# Mutations at the interface of a minibinder for a SWIM-type domain-containing protein

The target is a SWIM-type domain-containing protein from a Planctomycetaceae bacterium, possibly one domain of it, and the binder is a minibinder of 75 residues. Every structure and every outcome below is computed; none has been measured in an assay.

Target sequence: MNRSVLELHLMGAFNRTRAKQAEVEAKVAAGQCLIDGCTCKPRSRGLCDHHRMLFYYELRHLDTPEERAKFEADQVRDGKILLPGESVKTKRRARSPFTKVG

Starting binder sequence: HVNEMYEYFGRRIDRRVVQRIRRILERVESVRDLERAILEIRRIVRENRGSPARRMRNLLLLLGIIEEAYAEIAQ

Backbone model:
């Protein structure tokens, strides 16, 4: 294998990744769950409640911290979940639209 | 050209980190070298835990690009 072969594959992967990240950003801006085909609203890390539960279910069933870290990193790379610090979690407090009564 | 990739990530991660990854990849001459490079780059990713989330996302994307290239070459 020579450098030209590596660079060809790197550029192909880079172009696909850029396209995927543009899709992720569009879904985030549109308030759409990141999972392809899902029409539910995201609640956390770009996922609706259903897909968030599935993500953590799969994560819990991995045996080692290394496997869990790789699983999470793979899903982030694939545009299926955001990192914890990236999404604005809506801390839904009961915020009144009215001026506080006395 | 691959320089575009390195500049894209240099602006989004940290130029020193990306140049370190670039130097590792520039030494790759075989599939085995690429395997070793991936292990080293994974170590760099671990060293950068605690970085702002957007920098971490981009570092994970760069690692994923390299791993995808490896999977294609190793087929």
């Amino acid at each position: 294998m020579n450098r030209s072969v590596l660079e060809l594959h790197l550029m192909g992967a880079f172009n696909r990744t850029r396209a995927k990240q543009a899709e992720v950003e569009a879904k985030v801006a549109a308030g759409q769950c990141l999972i392809d085909g899902c029409t539910c609203k995201p609640r956390s890390r770009g996922l609706c409640d259903h897909h968030r539960m599935l993500f953590y279910y799969e994560l819990r069933h991995l045996d080692t911290p290394e496997e869990r870290a790789k699983f999470e990193a793979d899903q982030v790379r694939d545009g299926k979940i955001l990192l914890p610090g990236e999404s604005v979690k809506t801390k839904r407090r009961a915020r009144s639209p009215f001026t506080k009564v006395g | 050209h691959v320089n575009e990739m390195y500049e894209y990530f240099g602006r989004r991660i940290d130029r020193r980190v990306v140049q370190r990854i670039r130097r590792i990849l520039e030494r790759v001459e075989s599939v085995r070298d690429l395997e070793r490079a991936i292990l080293e780059i994974r170590r760099i990713v671990r060293e950068n835990r605690g970085s702002p989330a957007r920098r971490m996302r981009n570092l994970l994307l760069l690692l994923g690009i390299i791993e995808e290239a490896y999977a294609e070459i190793a087929q």

## The site and the starting interface

The target presents a helical stretch from R3 to Q21, a second from E66 to R77, and loop residues at M1, N2 and L83 to E86. The surface mixes nonpolar side chains (L6, L10, F14, V76, L83) with many charged ones, notably the basic R16, R18, K70 and R77.

In the starting model, the binder's helix 1 places V2, M5, Y8 and F9 around the target's L10 and F14. Helix 4 supplies most of the remaining contacts: L60, L61, I65 and I73 meet nonpolar surface, while R57, E67, E68 and E72 form salt bridges with the target's E86, R77, R16 and R16 respectively. Each design below is compared with the working design, the best so far.

## M56->Y and A69->I

Both mutations lie in helix 4. M56 makes only marginal contact with the target's L83, and A69 rests against H9 and L10. With both changes, computed binding goes up, and the pair is carried forward. Y56 now packs against L83, and I69 keeps the contacts with H9 and L10. The larger side chains may cover more nonpolar surface, but the two effects cannot be separated.

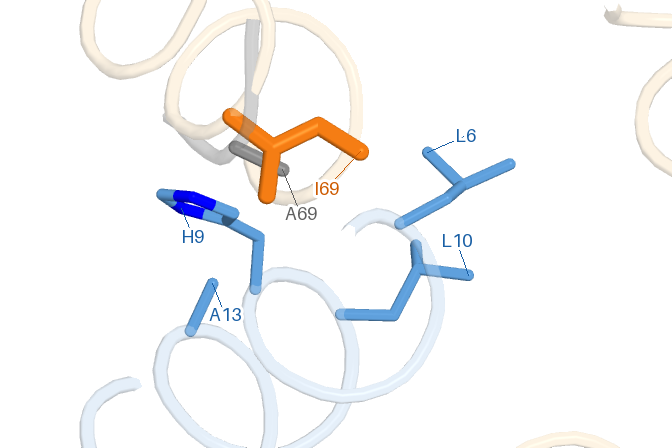
A69->I with the target's L6, H9, L10 and A13; the old side chain is gray, the new one orange and the target's residues blue. In every panel, a dashed line is a polar contact in that particular model; some don't hold up in repeat predictions, and the text doesn't count them.

## H1->G and G64->D

H1, in the loop before helix 1, is only just within reach of the target's M11; G64, in helix 4, has similarly slight contact with R77. Predicted binding is weaker, so the working design stands. D64 packs against R77, but no salt bridge is modelled, and the binder's E68 loses its contact with A13. These small changes do not clearly explain the result.

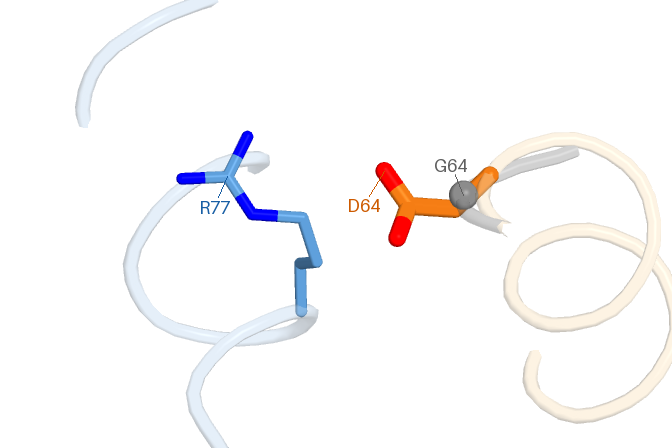
G64->D beside the target's R77.

## I38->V, R57->I and L61->I

I38, in helix 3, has no steady contact with the target. In helix 4, R57 forms a salt bridge with E86, hydrogen-bonds to the backbone of V76 and I81, and packs against V76 and E86; L61 touches T17 and R77. The triple mutation is predicted to improve binding and becomes the working design. I57 gives up the polar contacts and packs among E72, A73, V76, L83 and P84, while I61 meets A73, V76 and R77. Nonpolar side chains probably suit this largely nonpolar patch, though V38 may also contribute.

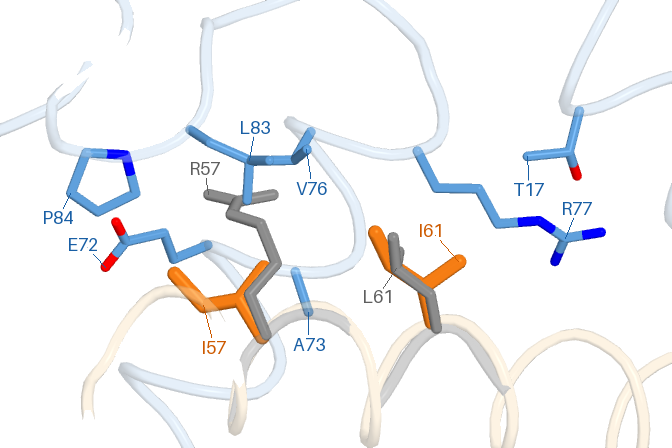
R57->I and L61->I, with the old binder laid onto the new pose, near the target's T17, E72, A73, V76, R77, L83 and P84.

## V31->T, L60->I and I61->V

V31, in helix 3, packs against the target's M1. In helix 4, L60 covers A69 and A73, and I61 covers A73, V76 and R77. Computed binding goes down sharply, and the mutations are dropped. The modelled complex is too uncertain for its contacts to be read. Threonine does put a polar group beside nonpolar M1, but the other two changes are conservative, and the cause stays open.

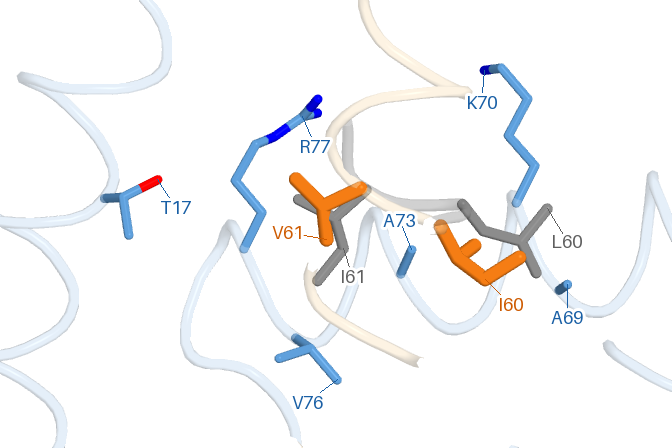
L60->I and I61->V near the target's T17, A69, K70, A73, V76 and R77.

## H1->G and P52->M

H1 again lies at the edge of contact with M11, and P52, in the loop before helix 4, has no steady partner on the target. Predicted binding is essentially unchanged, and the working design is kept. G1 remains marginal and M52 finds no steady contact. Both positions probably sit too far out to matter much, in keeping with the flat result.

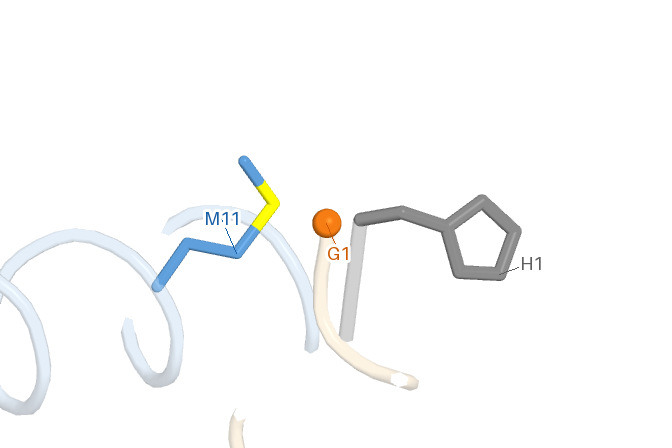
H1->G beside the target's M11.

## E29->L and I61->V

E29, in a loop, lies near the target's M1, N2 and R3 without firm contact, while I61 packs against A73, V76 and R77. Computed binding holds level, and neither mutation is adopted. L29 stays near M1 only, and V61 retains just R77. The smaller valine may reach less of the surface, but L34 gains contact with L6 and I65 with F14, which could balance the loss.

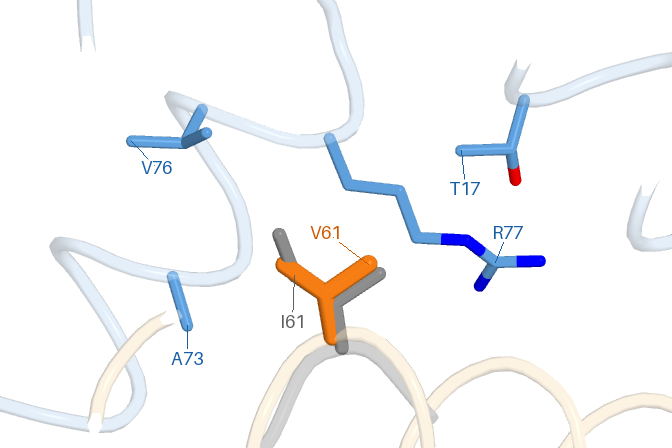
I61->V near the target's T17, A73, V76 and R77.

## R49->E and I69->V

R49, in the loop before helix 4, forms a salt bridge with the target's E66; I69 packs against H9 and L10. The pair is predicted to impair binding severely, and the working design remains. No reliable contacts can be read from the model. Reversing the charge at 49 would set acid against acid at E66, a plausible cause, although I69->V changes alongside it.

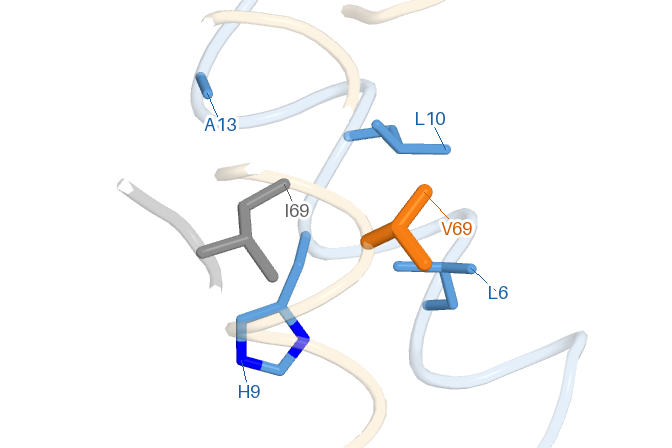
I69->V, with the variant laid onto the earlier design's pose, near the target's L6, H9, L10 and A13.

## E68->I and E72->D

Both residues are in helix 4. E68 forms salt bridges with the target's R16 and R77, and E72 lies loosely near H9 and R16. Predicted binding is far weaker, and both changes are rejected. The binder settles in a different place, where neither I68 nor D72 has a steady partner and R49 loses its salt bridge with E66. Isoleucine cannot answer the two arginines' charge, which probably matters more than the acid-for-acid swap at 72.

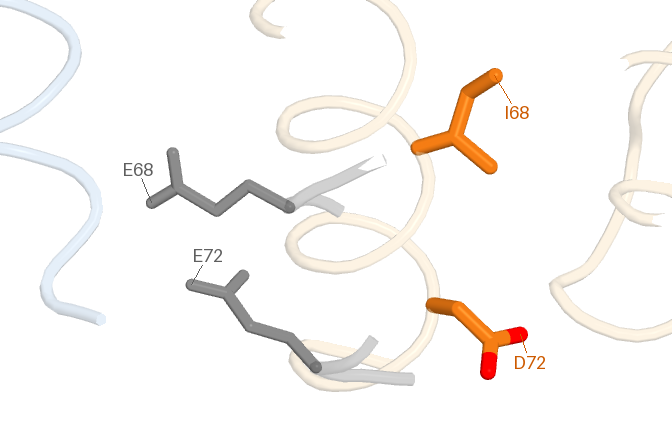
E68->I and E72->D, with the old binder laid onto the new pose; no target residue is close enough to be drawn.

## Y8->T, F9->I and E29->L

In helix 1, Y8 packs against the target's F14 and R18, and F9 against F14; E29 lies loosely near M1, N2 and R3. Computed binding drops by a wide margin, and the working design is retained. The binder moves: T8 loses its contacts, I9 still meets F14, and V2, E4 and M5 each lose one. Removing two aromatic side chains beside F14 is the likelier problem, since E29->L is also present in a design that held level.

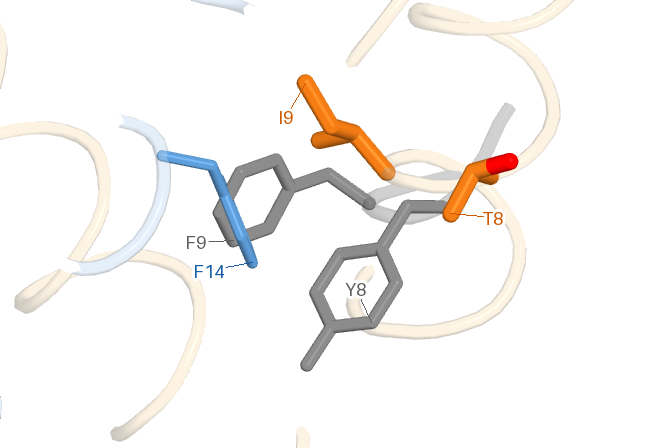
Y8->T and F9->I, with the old binder laid onto the new pose, near the target's F14.

## E29->M and R54->Y

E29 is the loosely placed loop residue near M1, N2 and R3. R54, in helix 4, packs against the target's L83, P84 and E86, and its side chain hydrogen-bonds to the backbone of P84. There is no real change in predicted binding, and nothing is carried forward. Y54 keeps only L83, and M29 stays near M1. New contacts from A53 to P84 and I65 to F14, with a salt bridge from E72 to R16, may offset what R54 gave.

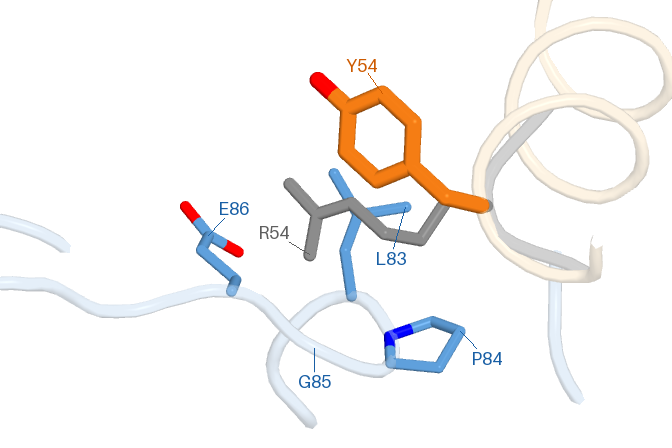
R54->Y near the target's L83, P84, G85 and E86.

## I57->M, L60->M and I69->V

All three positions are in helix 4: I57 packs among E72, A73, V76, L83 and P84, L60 against A69 and A73, and I69 against H9 and L10. Computed binding is about the same, so the working design does not change. M57 loses only V76, M60 meets A69 and K70, and V69 keeps both contacts. The side chains all remain nonpolar, which probably explains the tolerance. I69->V is evidently not ruinous in itself, which strengthens the suspicion against R49->E.

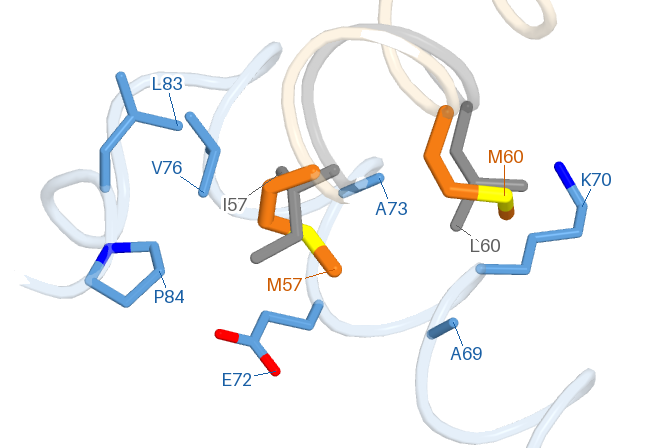
I57->M and L60->M near the target's A69, K70, E72, A73, V76, L83 and P84.

## F9->V and L60->Q

F9 packs against the target's F14, and L60 against A69 and A73. Together the mutations are predicted to impair binding, and they are set aside. V9 has only slight contact with F14, Q60 loses A73, and the salt bridge from E68 to R16 disappears. A smaller, non-aromatic residue at 9 and a polar one at 60 both plausibly weaken nonpolar contact; their shares are unknown.

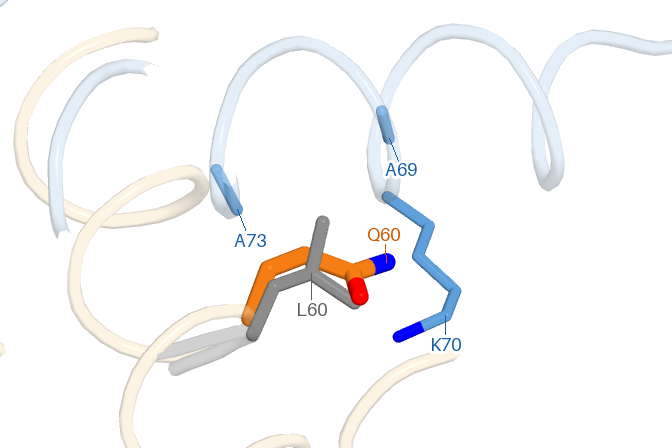
L60->Q near the target's A69, K70 and A73.

## E67->W and I69->Y

E67, in helix 4, has slight contact with the target's K70, and I69 packs against H9 and L10. Predicted binding collapses, and the working design stays in place. The model gives no dependable contacts. Two large aromatic residues may simply be too bulky here, but which of them does the harm cannot be told.

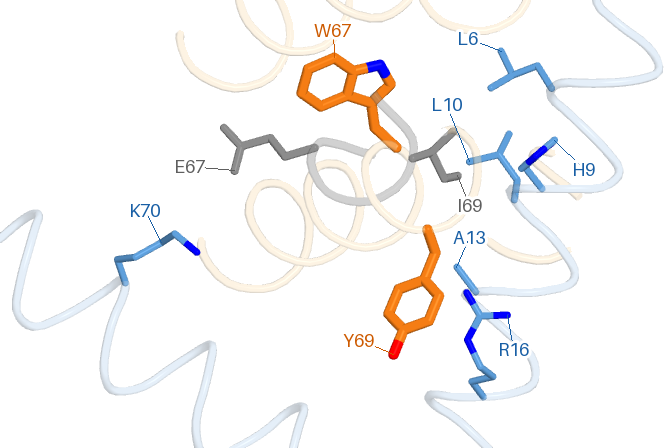
E67->W and I69->Y, with the variant laid onto the earlier design's pose, near the target's L6, H9, L10, A13, R16 and K70.

## E29->R and E68->V

E29 sits loosely by M1, N2 and R3, while E68 holds salt bridges with R16 and R77. The outcome is a large loss in computed binding, and neither change is kept. Again the contacts cannot be read with confidence. Valine, like isoleucine before it, removes the negative charge facing two arginines, a likely cause, though R29 also brings a positive charge near R3.

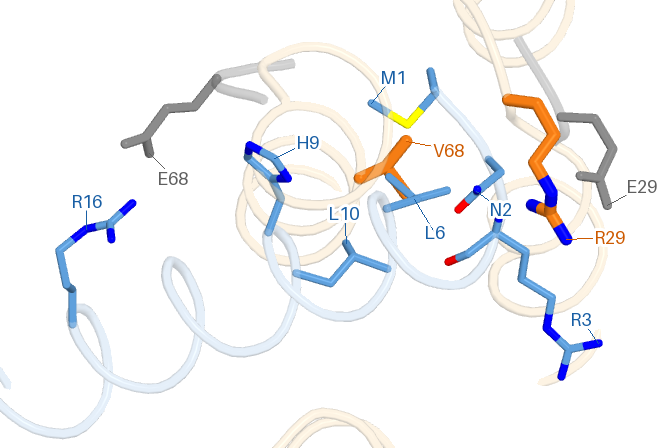
E29->R and E68->V, with the variant laid onto the earlier design's pose, near the target's M1, N2, R3, L6, H9, L10 and R16.

## E4->S and I57->M

E4, in helix 1, packs against the target's F14, and I57 lies among E72, A73, V76, L83 and P84. Predicted binding is much weaker, and the working design survives unchanged. The interface is not modelled reliably. Since M57 is tolerated in another combination, suspicion falls on S4, whose shorter side chain may cover F14 less well.

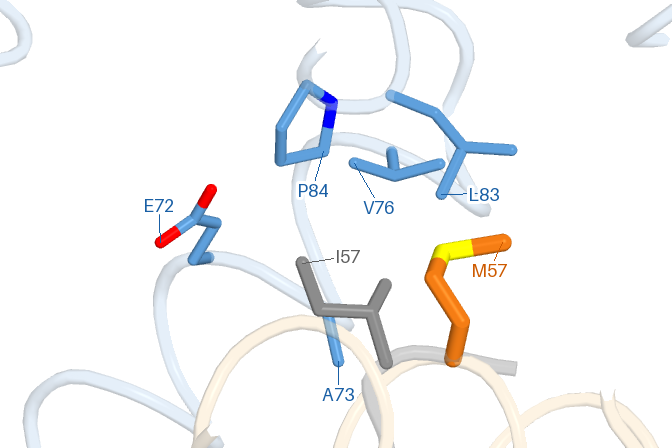
I57->M, with the variant laid onto the earlier design's pose, near the target's E72, A73, V76, L83 and P84.

## G64->D and I69->A

G64 has slight contact with the target's R77, and I69 packs against H9 and L10. This time predicted binding is stronger, and both mutations enter the working design. D64 forms salt bridges with K70 and R77, despite the nearby acid D74, and A69 still meets H9 and L10. The new negative charge probably suits the two basic residues; in the earlier G64->D design, no such salt bridges are modelled.

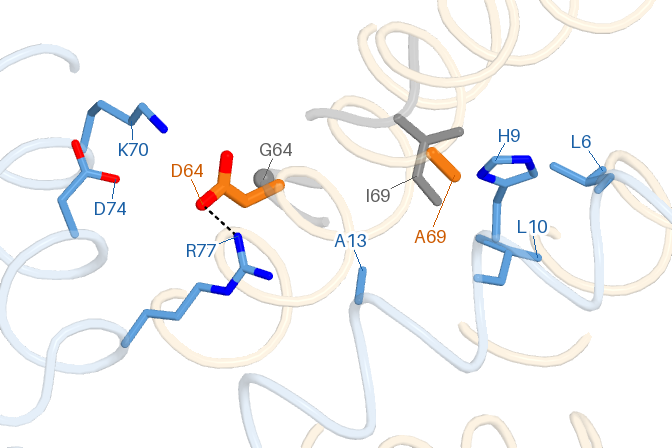
G64->D and I69->A near the target's L6, H9, L10, A13, K70, D74 and R77.

## D64->E and E68->F

D64 now holds salt bridges with K70 and R77, and E68 with R16 and R77, besides touching A13. Computed binding falls steeply, and the pair is discarded. No trustworthy contacts emerge. D64->E preserves the charge, whereas E68->F removes it, so the phenylalanine is the likelier cause, though not an isolated one.

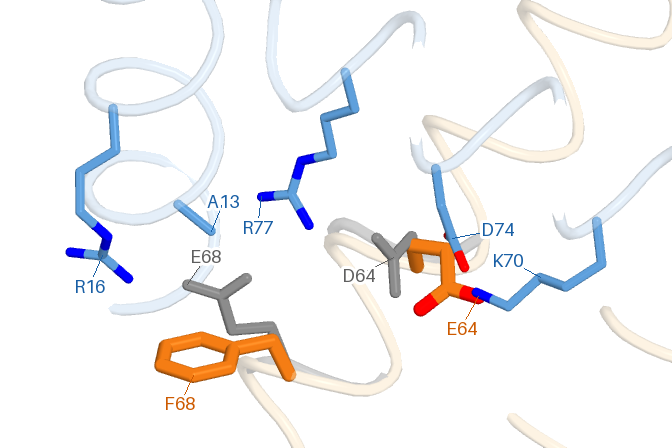
D64->E and E68->F, with the variant laid onto the earlier design's pose, near the target's A13, R16, K70, D74 and R77.

## L25->I and A69->S

L25, in helix 2, packs against the target's L6, and A69 against H9 and L10. Predicted binding barely moves, and the working design keeps L25 and A69. I25 still meets L6, while the side chain of S69 adds hydrogen bonds to the backbone of H9 and L10. The salt bridge from R54 to E86 is lost, however, which may cancel the gain.

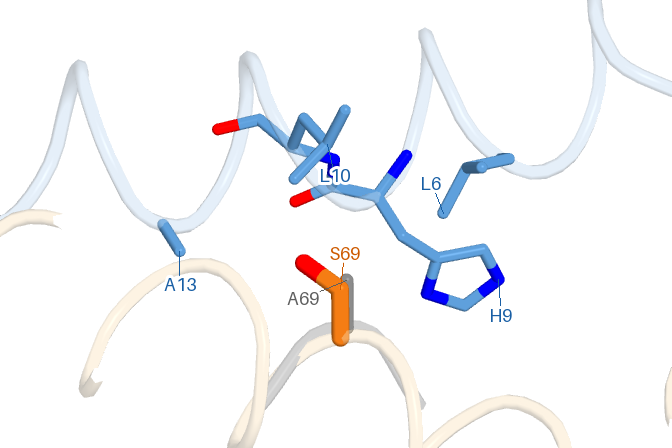
A69->S near the target's L6, H9, L10 and A13.

## The final design

The best design is therefore the one reached with G64->D and I69->A. It differs from the start by I38->V, M56->Y, R57->I, L61->I and G64->D, with alanine restored at 69. Its computed binding is far stronger than the starting design's, and its interface is modelled with confidence.

Final binder sequence: HVNEMYEYFGRRIDRRVVQRIRRILERVESVRDLERAVLEIRRIVRENRGSPARRYINLLILLDIIEEAYAEIAQ

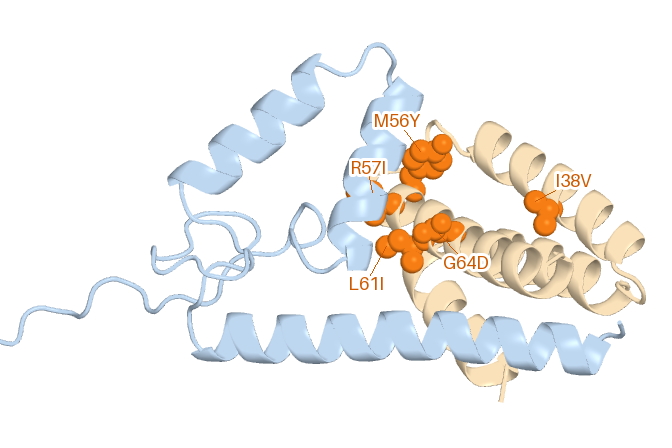
The whole final complex, with the target pale blue, the binder pale orange and the side chains that differ from the start shown as orange spheres.

## What this target wants from a binder

The predictions favor a helix 4 that is nonpolar where it meets A73, V76, L83 and P84, and acidic where it meets the target's basic residues. Isoleucine serves at 57 and 61, and methionine at 57 is tolerated in one combination. Position 60 accepts leucine or methionine; glutamine appears only in a weaker design.

E68 is the most consistent charged position: isoleucine, valine and phenylalanine each accompany a severe loss, though never alone. Aspartate at 64 helps when it pairs with K70 and R77, but its benefit depends on the surrounding design. Position 69, against H9 and L10, takes alanine, serine, valine or isoleucine, while tyrosine occurs only in a failed pair.

In helix 1, aromatic Y8 and F9 are worth keeping beside F14, and E4 probably is too. R49 should stay basic opposite E66. The loop position 29 tolerates leucine or methionine, with arginine a doubtful choice. Above all, the predictions advise against removing the acid at 68 or placing a negative charge at 49.